Side-chain swaps in a minibinder against a restriction-modification specificity protein

The target is a bacterial type I restriction modification DNA specificity domain-containing protein.

Target sequence: MSNIKVCKLQEICEFQLGYQFRRKPEYVSDGNYRIAQMKDIHNYTLNTSELSKVKLEDVKEDYLIDKGTVLFTPRGFNNGAALVMDKLENTIAAGLFYIIRVKDSSVLPEYITWYLNQKPAQKYFASNRAGTSIPTINIGFLKELEIKIPDLEVQEKIAHIFYLSLREKELTINLQEKKQQLIEAVLLEKINI

Starting binder: MFKFSRSELKELMRLKLQIGKGLKDLDPSITDEDIKDAVRDSLSDFMDEDDEDDLEDEYRRFR

Computed backbone of the complex, before any changes:
């Protein structure tokens, strides 16, 4: 029988708002900081290959993200979590993110990312959206989310399967797209195009 | 004519087998044959006889 403890997210994680620009940032090739934006989130991970750069003075370390950081999207109807899998330097998260950092050595960031994207967490977020034109999950409400924490070995197995399944999904979509392209080509050829 | 990449299909076979092993580690009632059958069934629309041989090869390596 595995041991599963129930706790609030705030008991095992620390939270920070993403970096708030005072005005529209200028993206420059010689910037001293990289910035993670919504466009860089793919398959529940941060794609670090083409991060934009900005020039900023003395950004507080609170805003820096690195391997193991979890980025949460509070705005809108798709409140997802993404994991930073790469070691990073001088990289910040855009202000639309909440930054989640695991502070308990018995809990994996990969597991937190998985859990936040599952039905129990998603149902909790859906019931607690607030706002006027575009709903937003309050950071205090996020902190109060109940989460089930199994032993580390179970967390590792769950996270491993989860990330393999994301790659599997990507390859399956690629195969389906190629099949559709073939169908389209054959059909067009029938009418001499 | 467009052609499916055999290397991509083999990578997908490997991923599906790895996921199956992970699930078997969590639920011992799942057998190795259950995993192989599930992989074959999920890819049947993309497979020919050469791909079936590839699945058998990947399955043997997996075990």
């Amino acid at each position: 029988m595995s041991n599963i403890k129930v706790c609030k997210l705030q008991e095992i994680c620390e939270f920070q708002l993403g970096y708030q620009f005072r005005r529209k940032p200028e993206y420059v090739s010689d910037g001293n900081y990289r910035i993670a934006q919504m466009k860089d989130i793919h398959n529940y991970t941060l794609n670090t290959s083409e991060l934009s750069k900005v020039k900023l003075e003395d950004v507080k370390e609170d805003y820096l993200i690195d391997k193991g950081t979890v980025l949460f999207t509070p705005r809108g109807f798709n409140n997802g979590a993404a994991l930073v899998m790469d070691k990073l330097e001088n990289t910040i998260a855009a202000g639309l993110f909440y930054i989640i950092r695991v502070k308990d050595s018995s809990v994996l960031p990969e597991y937190i990312t998985w859990y936040l994207n599952q039905k129990p967490a998603q149902k909790y977020f859906a019931s607690n959206r607030a706002g006027t034109s575009i709903p937003t999950i309050n950071i205090g409400f996020l902190k109060e989310l109940e989460i089930k924490i199994p032993d580390l070995e179970v967390q590792e197995k769950i996270a491993h399967i989860f990330y393999l399944s994301l790659r599997e999904k990507e390859l399956t979509i690629n195969l389906q797209e190629k099949k559709q392209q073939l169908i389209e080509a054959v059909l067009l050829e029938k009418i001499n195009i | 004519m467009f052609k499916f990449s055999r290397s991509e299909l083999k990578e997908l076979m490997r991923l599906k087998l790895q996921i199956g092993k992970g699930l078997k580690d969590l639920d011992p009632s799942i057998t190795d044959e259950d995993i192989k059958d599930a992989v074959r069934d999920s890819l049947s629309d993309f497979m020919d006889e050469d791909d079936e041989d590839d699945l058998e090869d990947e399955y043997r390596r997996f075990r």

All structures and outcomes here are computed, and none has been confirmed by experiment.

The predicted affinity conferred by Glu8→Gln + Glu11→Arg + Lys16→Glu falls far below that of the starting binder, the initial working design. Originally, binder residues Glu8, Glu11 and Lys16 form salt bridges with the target's Lys178, Arg167 and Glu168, respectively. The variant removes one charge and reverses two, and cannot be placed reliably on the target. Repulsion between like charges is a plausible cause.

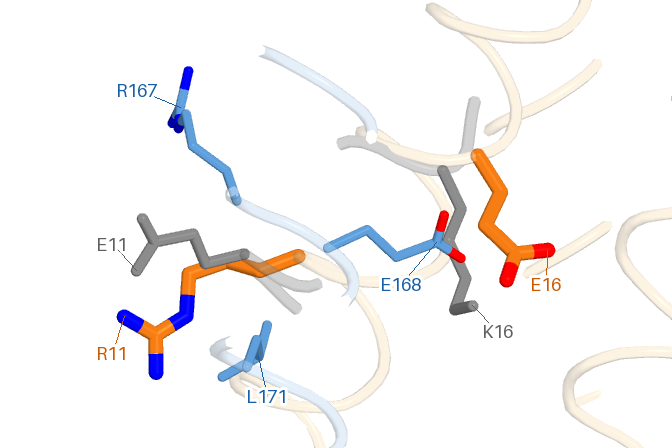
Lys16→Glu and Glu11→Arg beside target Arg167, Glu168 and Leu171, with old side chains gray, new ones orange and target residues blue. Only one of the repeated predictions is pictured each time, with dashes for its possible hydrogen bonds; some don't hold up in repeat predictions, and the text doesn't count them.

With Glu11→Asp + Leu12→Glu + Phe46→Glu, the binder is predicted to bind far less avidly. Leu12, on its first helix, normally rests against target Glu168 and Leu171, while Phe46, on the second, covers Leu175, Gln176 and Lys179. No dependable pose emerges. Charging two hydrophobic contacts probably hurts, and the shorter Asp11 may struggle to reach the target's Arg167.

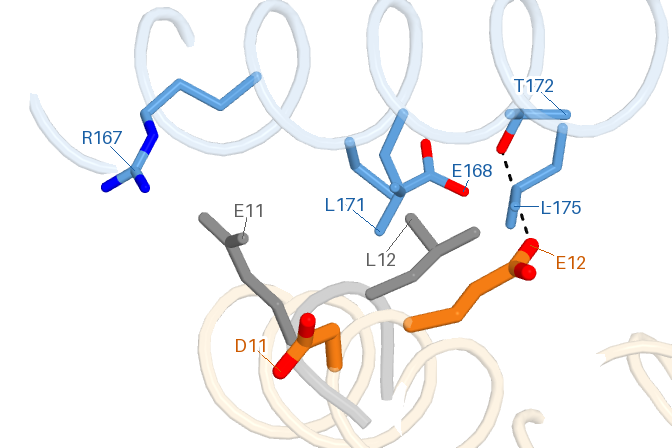
Leu12→Glu and Glu11→Asp with target Arg167, Glu168, Leu171, Thr172 and Leu175.

For Phe4→Trp + Leu23→Phe, the predicted effect on binding is unfavorable. Trp4 retains the target's Lys178 and Lys179 but loses Leu175, while Phe23 meets Ile161 as the leucine did. The larger rings reach no new partners, and either may fit less well.

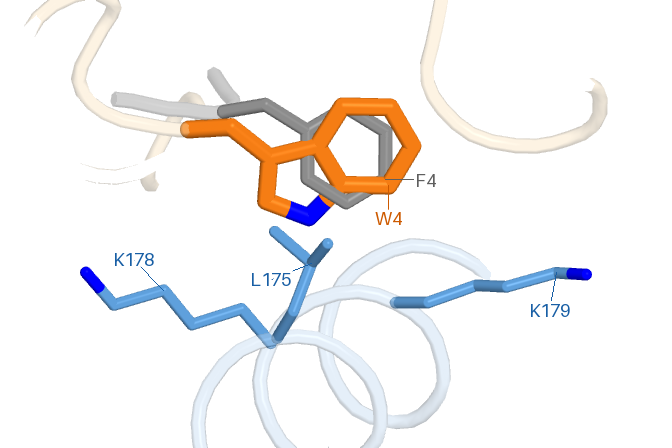
Phe4→Trp with target Leu175, Lys178 and Lys179.

Leu12→Ala + Phe46→Glu leaves the computed affinity far behind that of the working design. Ala12 only grazes target Leu171, and Glu46 exchanges the ring's broad packing for a salt bridge with Lys179. The binder's Phe4 also loses both target lysines. The new ion pair apparently cannot repay so much lost nonpolar contact.

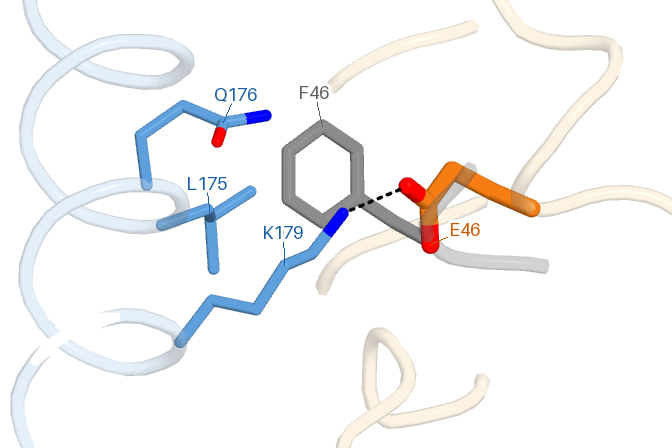
Phe46→Glu with target Leu175, Gln176 and Lys179.

With Phe4→Trp + Glu8→Leu, the binder is expected to bind about as before, and the working design stands. Leu8 gives up the salt bridge to target Lys178 but lies against Leu171, Asn174, Leu175 and Lys178, whereas Trp4 keeps only Lys178. A gain at position 8 may offset a loss at position 4.

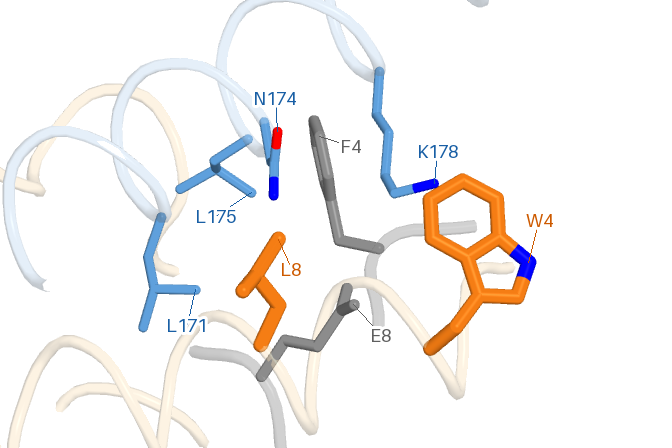
Phe4→Trp and Glu8→Leu with target Leu171, Asn174, Leu175 and Lys178, the old binder laid onto the new pose.

Lys16→Arg + Phe46→His draws an unfavorable prediction. Arg16 preserves the salt bridge to target Glu168 and adds a hydrogen bond to Thr172, but His46 holds no lasting contact. Losing the phenylalanine's packing to a smaller, more polar ring seems the likelier liability.

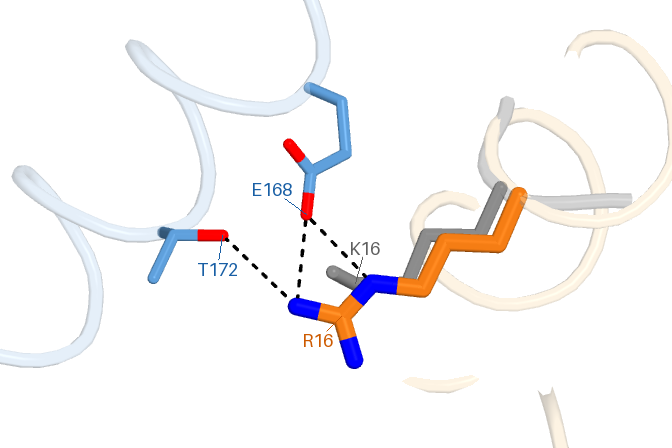
Lys16→Arg with target Glu168 and Thr172.

The modelled affinity with Leu9→Glu + Ile19→Asn trails that of the working design by a wide margin. Leu9 ordinarily brushes target Leu175, and Ile19 sits against Leu164, Ser165 and Glu168. With both made polar, the binder finds no convincing pose, perhaps because these groups would shed water without gaining suitable partners.

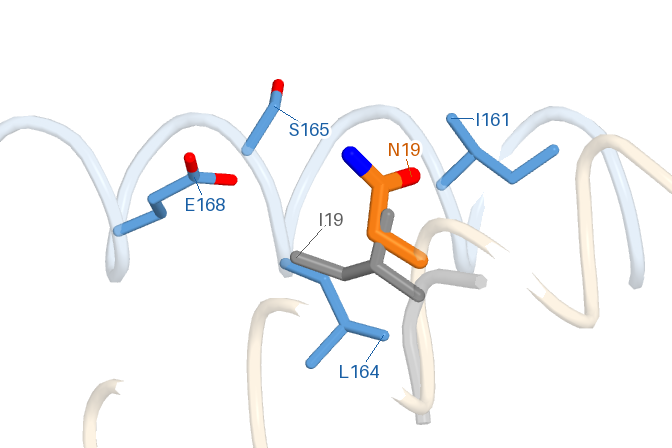
Ile19→Asn with target Ile161, Leu164, Ser165 and Glu168.

With Glu8→Ile + Leu15→Val, the binder is predicted to bind more avidly, and this variant becomes the working design. Ile8 trades the salt bridge to target Lys178 for packing on Leu175. Val15 meets Leu164 and Glu168, where the leucine met Arg167 and Leu171, and the binder's Gln18 now reaches Leu164. The two branched side chains may seat the helix better against the target's leucines, though their contributions cannot be separated.

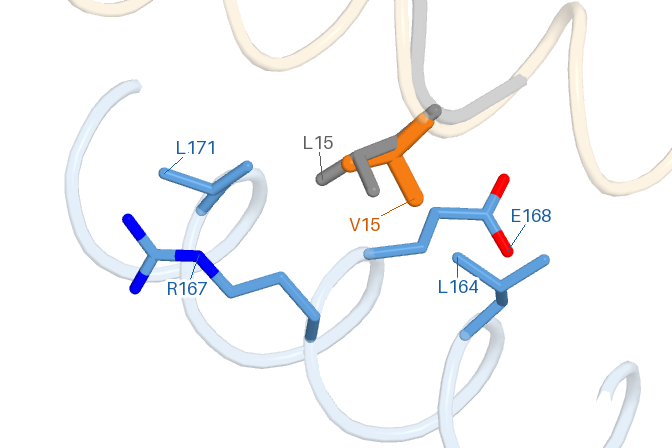
Leu15→Val with target Leu164, Arg167, Glu168 and Leu171.

For Ile8→Ala + Leu23→Glu + Phe46→Trp, the computed verdict is strongly unfavorable. Ala8 scarcely reaches target Leu175, and Glu23 nearly loses Ile161, while Trp46 keeps the phenylalanine's partners. Thinner hydrophobic packing toward both ends of the first helix could explain the decline, although the tryptophan may also contribute.

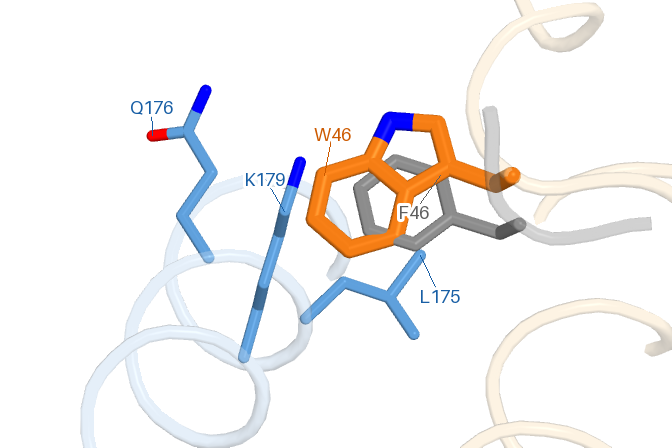
Phe46→Trp with target Leu175, Gln176 and Lys179.

The affinity predicted for Phe2→Tyr + Phe4→Trp + Ile19→Phe is far lower than the working design's. Binder positions 2 and 4 lose their hold on target Leu182 and Lys178, respectively. Phe19 keeps Leu164 and Ser165 but exchanges Glu168 for Ile161. The added bulk may shift the helix and loosen its N-terminal end.

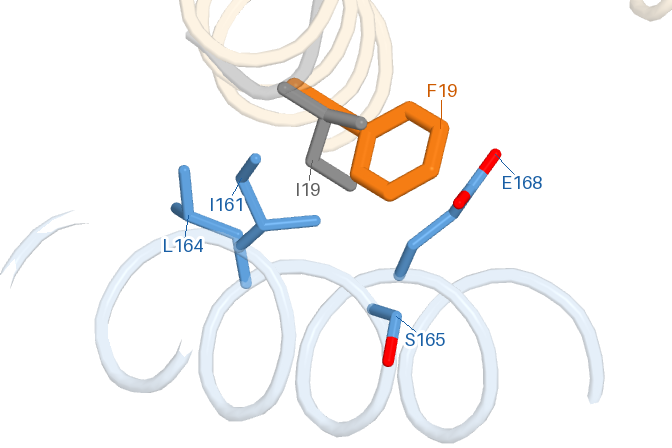
Ile19→Phe with target Ile161, Leu164, Ser165 and Glu168.

With Leu17→Phe + Asp34→Gln, the binder is expected to bind more avidly, and both swaps enter the working design. Neither position, one on each helix, touches the target consistently before or after. Elsewhere, binder Ile8 gains target Lys178 and binder Leu26 gains Ile161. Any benefit seems indirect, and the contacts do not reveal its cause.

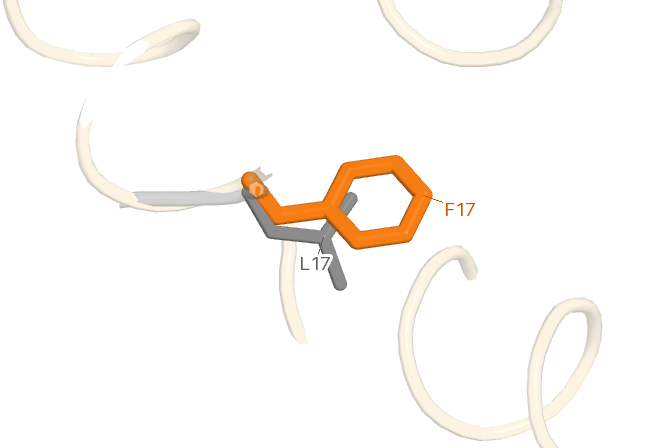
Leu17→Phe, with no target residue close enough to be drawn.

Gln18→Met + Asp25→Glu is predicted to be neutral and is not kept. Met18 lies against target Leu164 as the glutamine did, and Glu25 against Lys157 as the aspartate did. Both sites appear to tolerate a side chain of similar size.

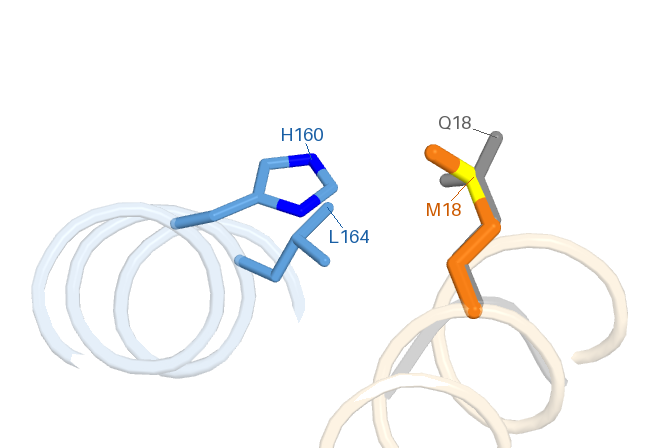
Gln18→Met with target His160 and Leu164.

The computed affinity conferred by Phe2→Tyr + Ser5→Tyr + Asp25→Glu exceeds that of the working design, and all three swaps are carried forward. Where Ser5 touched only target Lys178, Tyr5 spans Leu175, Lys178, Lys179 and Leu182. Position 2 moves from target Ile183 to Leu182, Glu25 stays on Lys157, and the binder's Met1 gains Gln181 and Leu182. An aromatic ring suits a patch of leucines and lysine hydrocarbon stems, making Tyr5 a plausible contributor, though it is not tested alone.

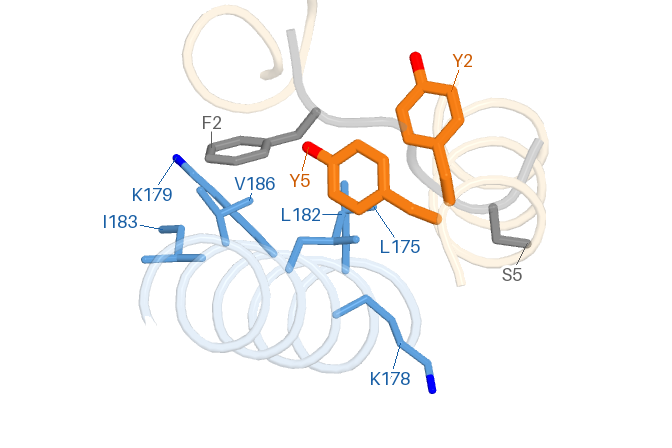
Ser5→Tyr and Phe2→Tyr with target Leu175, Lys178, Lys179, Leu182, Ile183 and Val186.

With Leu12→Ala + Lys16→Arg + Leu23→Tyr, the binder is predicted to bind less avidly. Ala12 keeps target Leu171 but loses Glu168 and Thr172. Arg16 again adds a hydrogen bond to Thr172, and Tyr23 stays on Ile161, although binder Leu26 loses that residue. A gap at position 12 or crowding at 23 may outweigh the extra bond.

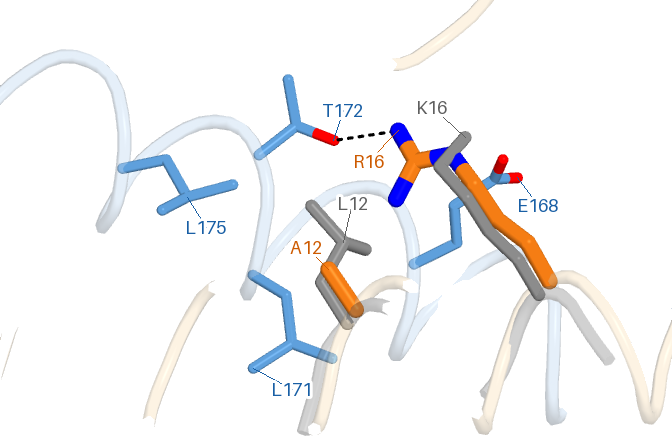
Leu12→Ala and Lys16→Arg with target Glu168, Leu171, Thr172 and Leu175.

For Tyr2→Phe + Lys3→Gly + Ser44→Ala, the prediction is neutral, and the working design is unchanged. Either ring at position 2 rests on target Leu182, suggesting that the hydroxyl adds little. Binder positions 3 and 44 have no stable target partner in either form.

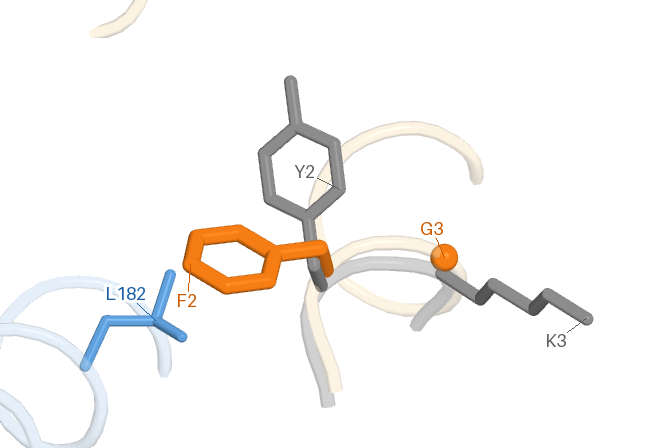
Tyr2→Phe and Lys3→Gly with target Leu182.

The modelled affinity with Tyr2→Phe + Gly22→Leu roughly equals that of the working design, which is retained. Phe2 stays on target Leu182. Leu22 packs against His160 and Ile161, where glycine hardly made contact, and binder Glu25 gains a salt bridge with Lys157. However, binder Leu26 loses Ile161, so the new packing may simply replace the old.

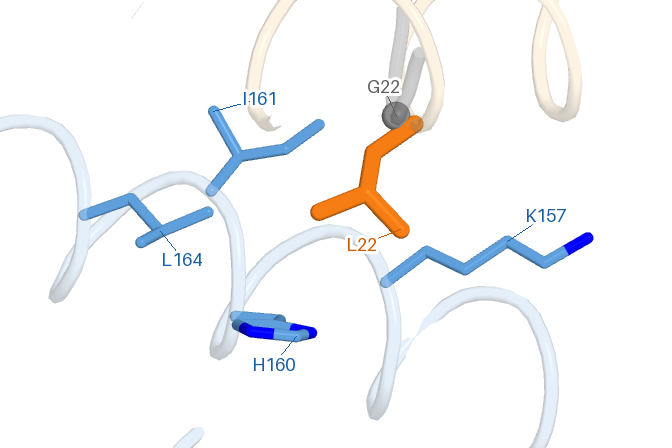
Gly22→Leu with target Lys157, His160, Ile161 and Leu164.

With Tyr2→Phe + Asp48→Glu, the binder is expected to bind much as before, so neither swap is adopted. The ring at position 2 still meets target Leu182, and position 48, in a binder loop, makes no persistent contact with either acid.

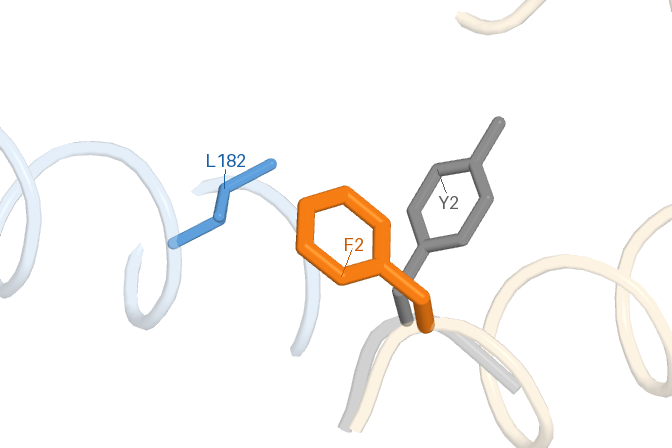
Tyr2→Phe with target Leu182.

The best design overall carries Phe2→Tyr + Ser5→Tyr + Glu8→Ile + Leu15→Val + Leu17→Phe + Asp25→Glu + Asp34→Gln. Its interface is modelled with confidence, and it is predicted to bind far better than the starting binder.

Final binder: MYKFYRSILKELMRVKFQIGKGLKELDPSITDEQIKDAVRDSLSDFMDEDDEDDLEDEYRRFR

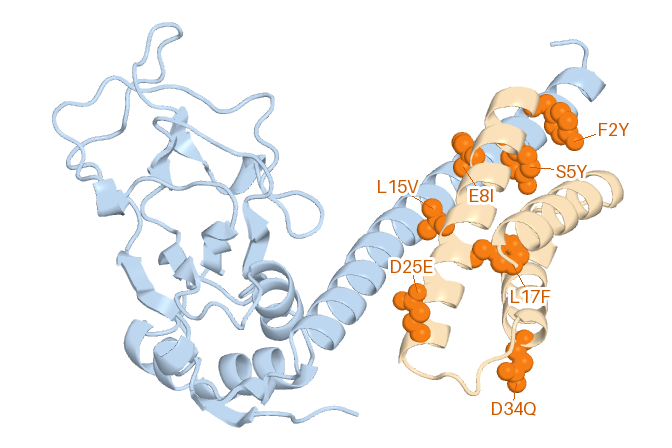
The final complex, with the target pale blue, the binder pale orange and side chains that differ from the start as orange spheres.

The predictions favor a largely hydrophobic binder face laid along the target's helical surface from Lys157 to Leu182. At one end, aromatic rings at binder positions 2 and 5 cover target Leu182 and, for Tyr5, Leu175 and the neighboring lysines, while Phe46 adds packing from the second helix. In the middle, aliphatic Ile8, Leu9, Leu12, Val15 and Ile19 follow the target's Leu175, Leu171 and Leu164. At the other end, binder Leu23 and Leu26 cover target Ile161. Among the charges, the favored design keeps Glu11 and pairs Lys16 with target Glu168, while the salt bridge at position 8 appears dispensable.

Because the swaps come in groups, the cautions are inferences. The predictions disfavor variants that reverse the charges at binder positions 11 and 16, put polar groups at 9, 12, 19, 23 or 46, or trim 8 or 12 to alanine. Greater bulk at 4, 19, 23 or 46 brings no predicted gain either. They favor close-fitting nonpolar side chains, for which an added salt bridge or hydrogen bond seems a poor substitute.